Side-chain substitutions in a nanobody against an Imperialibacter response regulator

The target, a two-component system response regulator from Imperialibacter: MIQETEDQPYLLLADDSEEDADLTARVLRGGKLIEHVVHFYDGAQLLDYVFSSSFRAHPLLLLLDLDMPKTHGLEVLRKMKGDGDKKHIPVVVMSGCSDEGVIKQTYELGVNGFVRKHTQFEKFKEEILHVGEFWLKTNYYPGFWNSRQV

The starting nanobody: DVQLVESGGGLVQPGGSLRLSCAASGFTSRIVSMGWFRQAPGKEREFIGAIKWSTGMTFYAVSEWGRFTISRDNSKNTLYLQMNSLRPEDTAVYYCAAGIYAISNGSEFYAYWGQGTLVTVSS

Folding the sequences together gives this model.
């Protein structure tokens, strides 16, 4: 097996929209916030990975689309935040959600942030950069000292 | 267990074309994504692109990769890389990879790898 020897920071992205996922990844890479993005098209695949023996520890952030049709984002959030080894992974929800009750429920489940998807590209880009700048550059993450080198 | 075998590499003149194939066998129902990487002599391994196996949607490292096209034949469990207008800097060992959880431009997220096929573009 040929494998990269460098331990690079990475981001988990769960979104069934190919267009939204591609845009998000391009914005973050263009802003020099993260190079490696791991994209899951449904929450079941994400959970299978995160809870597998193949899970690479210390993702910096999970960007979670709440509106995935196969696996509800609330179920993903509950599983992540209910697990003693995974609950420290920051989760920021992105959604076109208009239901305030759902927003309240994500906070009760321990979400780290909730961002509404904006219909205008420039505003969507600005919001993604704000999320990325805080969570990927400003935020201190357990184990960060050992993997942060320039 | 999943096994990947690349073929189609060889010597080609600048401006020529090659089509690489990657046949997947074994426990292939686990495959979520497949991708192509390459490594030129003395260089780091480079992501070319990947495909979501269930839908055929492709993801490329560079928007200007109009010379390279990734496709698949789901019935044969085979991934393809069509390379056109080849240049000497395309000389590299080309690797096929398969992922069982996700699609990514990071090589560490692919669980299975082929042995590679050499493409030489010689002027």
């Amino acid at each position: 097996m040929i494998q990269e020897t460098e331990d690079q920071p990475y981001l988990l992205l769960a979104d069934d929209s190919e267009e939204d996922a591609d845009l998000t990844a391009r914005v973050l890479r263009g802003g020099k916030l993260i190079e490696h993005v791991v994209h899951f098209y449904d929450g079941a695949q994400l959970l299978d990975y995160v809870f597998s023996s193949s899970f690479r520890a210390h993702p910096l952030l999970l960007l979670l689309d709440l509106d995935m049709p196969k696996t509800h984002g609330l179920e993903v959030l509950r599983k992540m935040k209910g697990d003693g080894d995974k609950k420290h992974i920051p989760v920021v929800v992105m959604s076109g959600c208009s239901d305030e009750g759902v927003i309240k429920q994500t906070y009760e489940l321990g979400v780290n942030g909730f961002v509404r998807k904006h219909t205008q590209f420039e505003k969507f880009k600005e919001e993604i950069l704000h999320v990325g700048e805080f969570w990927l550059k400003t935020n201190y993450y357990p184990g960060f000292w050992n993997s942060r080198q320039v | 267990d999943v096994q990947l075998v690349e073929s189609g590499g060889g010597l080609v003149q600048p401006g020529g074309s090659l089509r690489l194939s990657c046949a997947a066998s074994g426990f292939t129902s686990r495959i979520v994504s497949m991708g192509w990487f390459r490594q030129a002599p003395g260089k780091e391994r480079e992501f070319i692109g990947a495909i979501k196996w269930s839908t055929g949607m492709t993801f490329y490292a560079v928007s200007e990769w109009g010379r390279f096209t990734i496709s698949r034949d789901n019935s044969k469990n085979t991934l393809y890389l069509q390379m056109n207008s080849l240049r000497p800097e395309d000389t590299a060992v080309y690797y096929c990879a398969a992922g069982i959880y996700a699609i990514s431009n990071g090589s560490e997220f692919y669980a299975y790898w082929g042995q590679g096929t050499l493409v030489t573009v010689s002027s």

The site on the target centred on a strand running from His36 through Val37, Val38 and His39 to Phe40. Nearby helices contributed acidic residues (Glu18, Glu19, Asp22 and Asp48) along with Arg29, Gln45 and Tyr49, while loops supplied Tyr10, Glu35, Tyr41 and Arg56.

Every structure and binding outcome here was computed, and none was measured. Residues are numbered sequentially along each chain, not by an antibody scheme. Each design was made from the best so far, the incumbent, and compared with it. The first incumbent was the starting nanobody, which the model could not place reliably on the target.

1. Asn105His, in CDR3, lowered predicted affinity. A small amide gave way to a bulkier imidazole ring, but neither nanobody had a dependable pose, so contacts could not explain the result. Asn105 stayed.

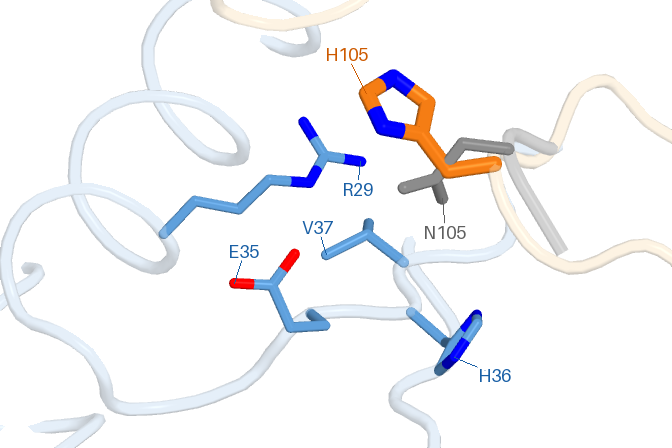
Asn105His is shown with target Arg29, Glu35, His36 and Val37, with the old side chain in gray, the new one in orange and target residues in blue. Only one of the repeated predictions is pictured each time, with dashes for its possible hydrogen bonds; the text goes by what most predictions agree on, which may be fewer bonds.

2. Val32Ser, in CDR1, made the nanobody less likely to bind, by the model. The substitution traded a branched hydrophobic side chain for a small polar one. With the placement still uncertain, the cost could not be traced to any target residue, and valine was retained.

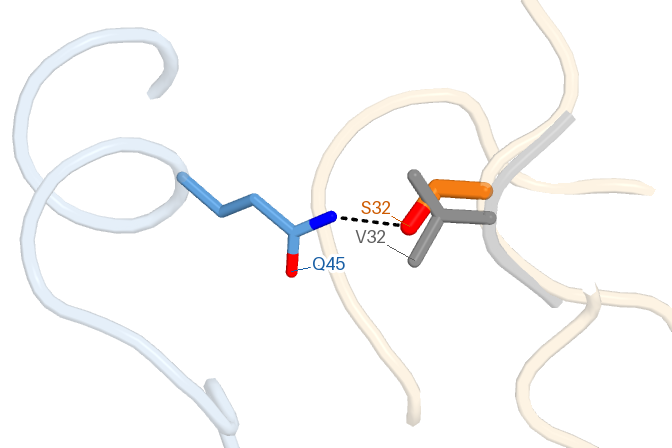
Val32Ser is shown with target Gln45.

3. With Gly106Thr, in CDR3, predicted affinity was lower. Glycine allows backbone turns that β-branched threonine resists, so the loop may have been constrained, although there was no trustworthy pose to check this against. The incumbent was unchanged.

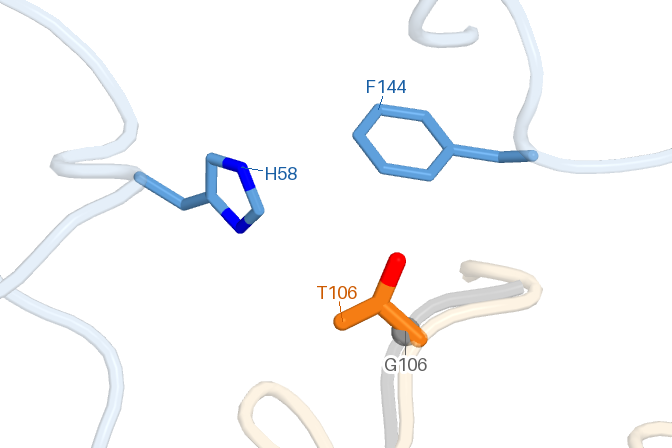
Gly106Thr appears with target His58 and Phe144, the old binder laid onto the new pose.

4. Ile103Tyr/Ser107Asn, both in CDR3, gave a design that the model judged less likely to bind. Both side chains grew, and the complex remained ill defined. Neither substitution could be blamed individually, and both were dropped.

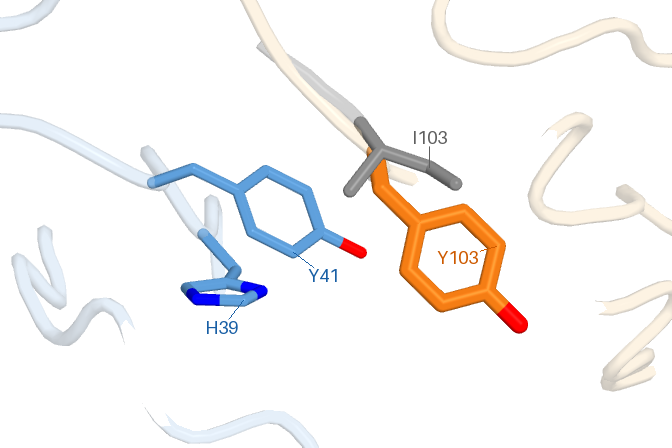
Ile103Tyr is drawn with target His39 and Tyr41.

5. Lys52Arg, in CDR2, made predicted affinity far higher. The nanobody now took a well-defined position, in which Arg52 formed a salt bridge with target Glu18, hydrogen-bonded to His39 and lay against Glu18 and Tyr41. Lysine is also positive, so charge alone was an unlikely explanation. Arginine's flat guanidinium group can donate hydrogen bonds in several directions and rest against an aromatic ring, which probably suited this cluster. This design became the incumbent.

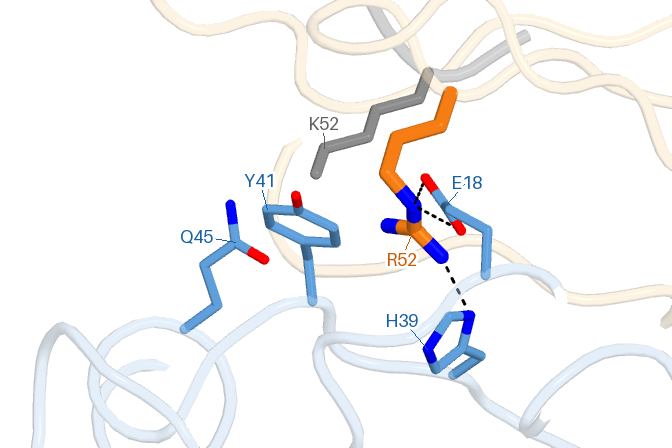
Lys52Arg is shown with target Glu18, His39, Tyr41 and Gln45.

6. Ser104Val, in CDR3, left the nanobody far less likely to bind, by the model. Ser104 had hydrogen-bonded to the backbone of target Val37 and rested against Val38; with valine, the model no longer settled on a pose. Valine has no hydroxyl and adds a branch, plausibly a poor match for exposed polar backbone. Serine stayed.

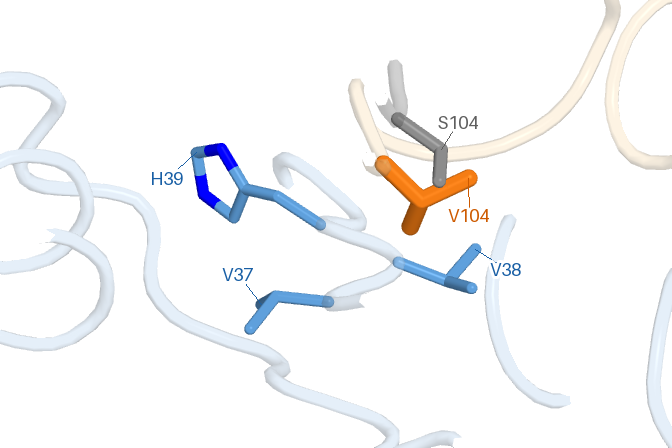
Ser104Val appears with target Val37, Val38 and His39, the variant laid onto the earlier design's pose.

7. Met57His/Glu108Leu, in CDR2 and CDR3 respectively, raised predicted affinity. His57 kept methionine's contact with target Glu18 and added packing and a hydrogen bond to Asp22. Leu108 still lay against target Arg56 but gave up glutamate's salt bridge. Elsewhere, binder Phe59 moved from target Glu18 and Asp22 to Arg29, and binder Asn105 lost a hydrogen bond to Glu35. A donor facing the acidic helix may have helped, but the effects of the substitutions could not be separated. Both were carried forward.

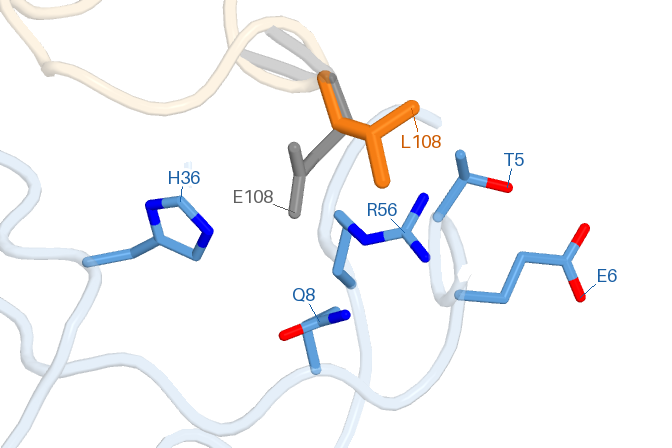
Glu108Leu is drawn with target Thr5, Glu6, Gln8, His36 and Arg56.

8. After Ile103Pro, in CDR3, predicted affinity was far lower. Ile103 had packed against target His39 and paired with it through a backbone-to-backbone hydrogen bond, whereas the proline variant could not be placed with confidence. Proline lacks an amide hydrogen and restricts the backbone, either of which could have disrupted pairing with the strand. The incumbent stood.

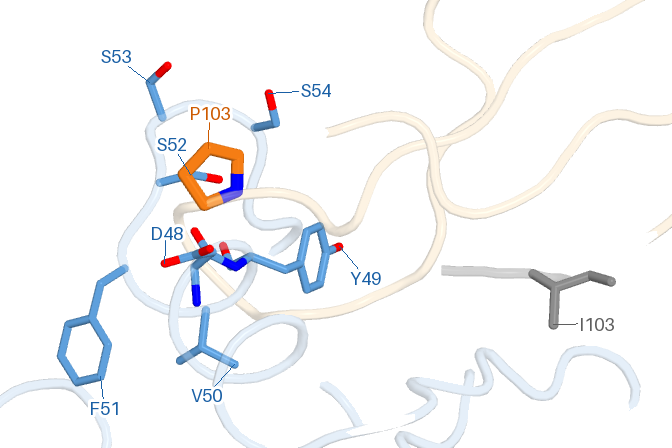
Ile103Pro is shown with target Asp48 through Ser54, the variant laid onto the earlier design's pose.

9. Gly106Tyr made binding less likely, by the model. Glycine had only grazed target His36, while tyrosine reached Gln8, Tyr10, His36 and Val38 and hydrogen-bonded to the Gln8 backbone. Binder His57 also gained a hydrogen bond to target Glu18, and binder Phe109 a contact with Phe40. However, binder Arg52 lost its packing against Glu18 and its hydrogen bond to His39. The added contacts apparently did not repay that disturbance, or the loss of glycine's flexibility. Gly106 was kept.

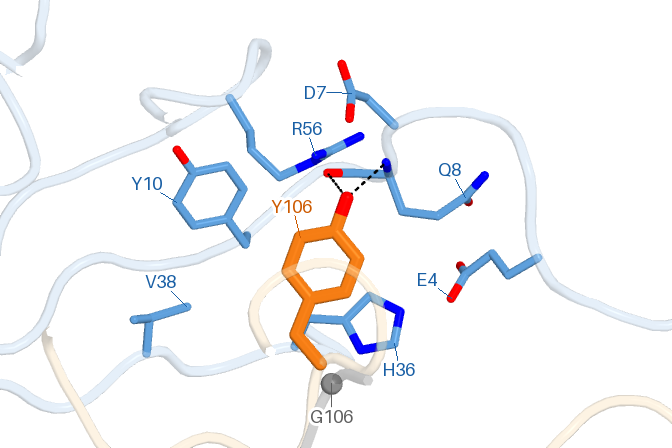
Gly106Tyr appears with target residues including Gln8, Tyr10, His36 and Val38.

10. Arg52Asn lowered predicted affinity. Asparagine hydrogen-bonded to target Glu18 and still touched Tyr41, but the salt bridge and the His39 contacts disappeared, as did the packing of binder Thr55 against Tyr41. A short, neutral amide seemed able to do only part of arginine's work, and Arg52 remained.

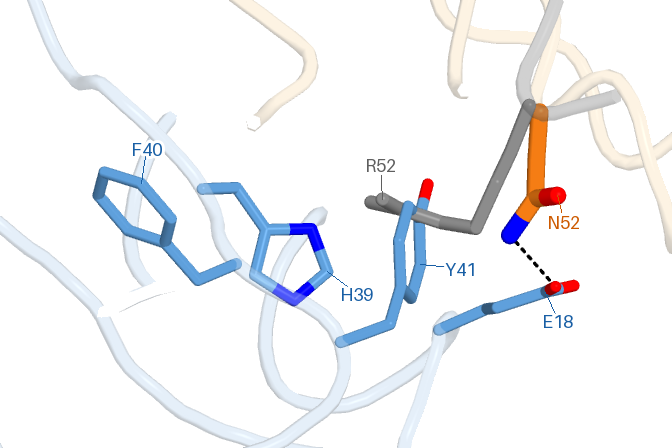
Arg52Asn is shown with target Glu18, His39, Phe40 and Tyr41.

11. Ser104Val, now made alongside His57 and Leu108, gave a far lower predicted affinity. This time the nanobody adopted a shifted pose. In place of serine's hydrogen bond and Val38 contact, Val104 bonded to target Val37 backbone to backbone and touched Ala25, Val37 and His39. Binder Ala102 gained a backbone hydrogen bond with His39, among other new contacts, but binder Val32, Arg52 and Thr55 lost packing against target Gln45, Glu18 and Tyr41, respectively. Valine appeared to fit only at the expense of the wider interface, so serine was kept.

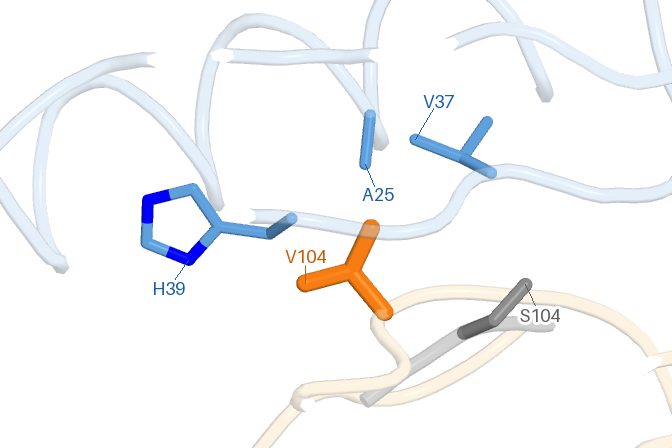
Ser104Val is drawn with target Ala25, Val37 and His39, the old binder laid onto the new pose.

12. With Arg52Gln, the model found the nanobody less likely to bind. Although longer than asparagine, glutamine merely brushed target Glu18 and Tyr41, with no salt bridge and no hydrogen bond to His39. Binder Thr55 again lost its Tyr41 contact, and a new hydrogen bond from binder Ser107 to target Glu4 evidently did not compensate. Taken with lysine and asparagine, this suggested that both the charge and the shape of arginine mattered. The incumbent held.

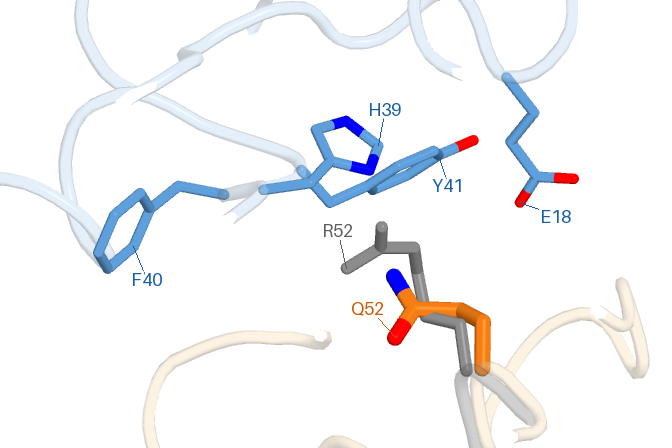
Arg52Gln appears with target Glu18, His39, Phe40 and Tyr41.

13. Phe109Leu, in CDR3, sharply lowered predicted affinity. The phenyl ring had nestled among target Tyr10, Val38, Tyr49 and Arg56, of which leucine reached only Val38 and Tyr49. Binder Leu108 picked up Tyr10, but binder His57 lost its hold on Asp22, and Thr55 its contact with Tyr41. Hydrophobicity alone seemed insufficient where a broad aromatic ring had spanned the patch. Phe109 stayed.

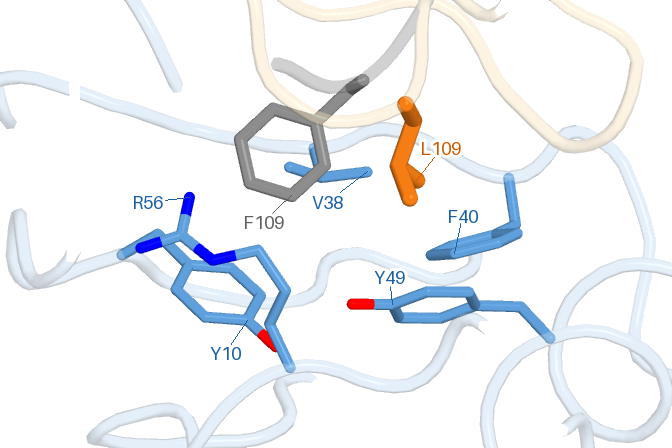
Phe109Leu is shown with target Tyr10, Val38, Phe40, Tyr49 and Arg56.

14. His57Tyr made the nanobody more likely to bind, by the model. Tyrosine preserved the packing against target Glu18 and Asp22 and the hydrogen bond to Asp22, and extended to Glu19. Binder Thr55 gained contact with Glu18, while binder Phe59 left Arg29 and returned to Glu18 and Asp22. The longer side chain, still a hydrogen-bond donor, probably let CDR2 cover the acidic helix more fully. This design became the incumbent.

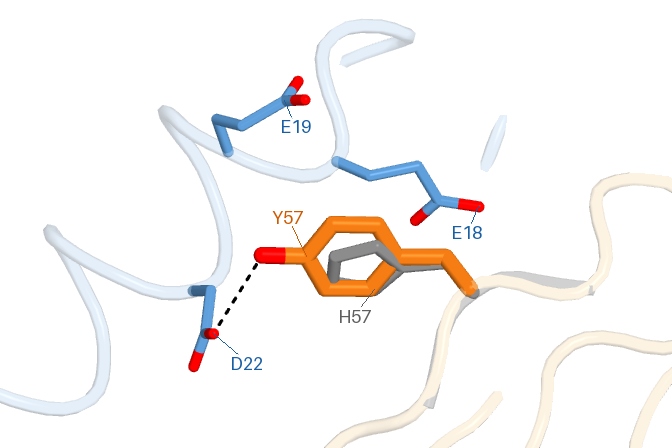
His57Tyr is drawn with target Glu18, Glu19 and Asp22.

15. For Asn105Asp/Leu108Glu, both in CDR3, predicted affinity was far lower. Asp105 formed a salt bridge with target Arg29 and a hydrogen bond to His36, and Glu108 a salt bridge with Arg56. Gone, however, were the hydrogen bonds from Asn105 to the backbone of target Glu35 and Val37, and between the Leu108 backbone and Arg56. Binder Thr55 and Tyr57 also lost some packing. Aspartate cannot donate to backbone carbonyls as asparagine can, and charged groups are costly to strip of water, which may have outweighed the salt bridges. Neither substitution was tested alone, and both were discarded.

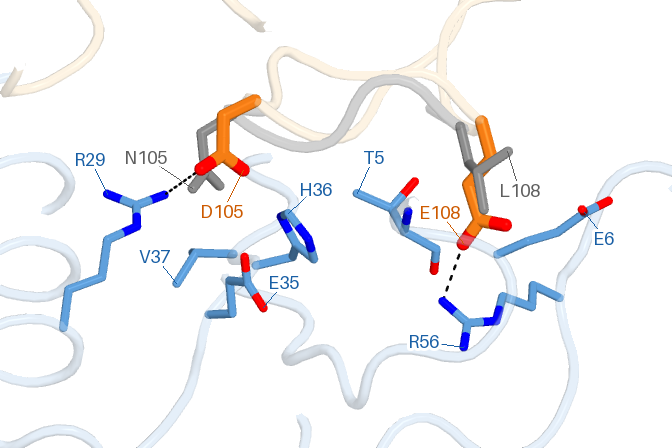
Asn105Asp/Leu108Glu is shown with target residues including Arg29, Glu35, His36, Val37 and Arg56.

Design 14 was the best overall. It differed from the start by Lys52Arg/Met57Tyr/Glu108Leu, with a confidently modelled interface and far higher predicted affinity.

Its sequence: DVQLVESGGGLVQPGGSLRLSCAASGFTSRIVSMGWFRQAPGKEREFIGAIRWSTGYTFYAVSEWGRFTISRDNSKNTLYLQMNSLRPEDTAVYYCAAGIYAISNGSLFYAYWGQGTLVTVSS

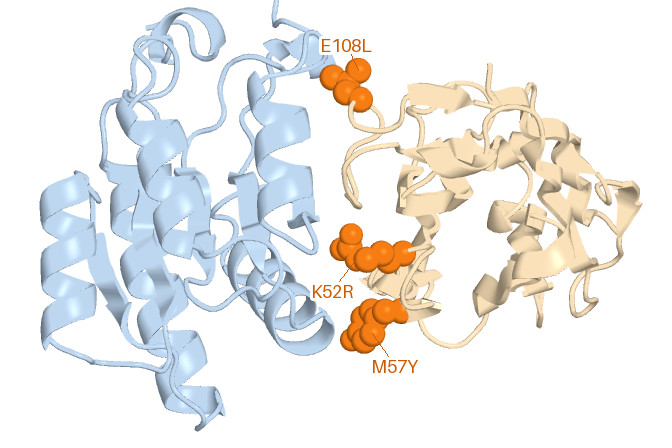
The whole final complex is shown with the target in pale blue, the binder in pale orange and the Lys52Arg/Met57Tyr/Glu108Leu side chains as orange spheres.

Against this target, the predictions favored a CDR2 matched to the acidic helix. Binder position 52 did best as arginine, linking target Glu18, His39 and Tyr41, and position 57 as tyrosine, an aromatic donor to Asp22, with Thr55 and Phe59 packing alongside.

In CDR3, they favored pairing with the target strand: an Ile103 backbone free to bond with His39, and small polar donors, Ser104 and Asn105, facing the backbone of Val37 and Glu35. Glycine was preferred at 106, and phenylalanine at 109 for the patch around target Val38 and Tyr49. Leucine served against Arg56 at 108, though its own contribution was never isolated.

The predictions argued against lysine or neutral amides at 52, proline at 103, valine at 104, bulk at 106 and a smaller aliphatic side chain at 109. Extra contacts and salt bridges did not raise predicted affinity in the designs that gave up Arg52's bond to His39 or Asn105's bonds to the target backbone.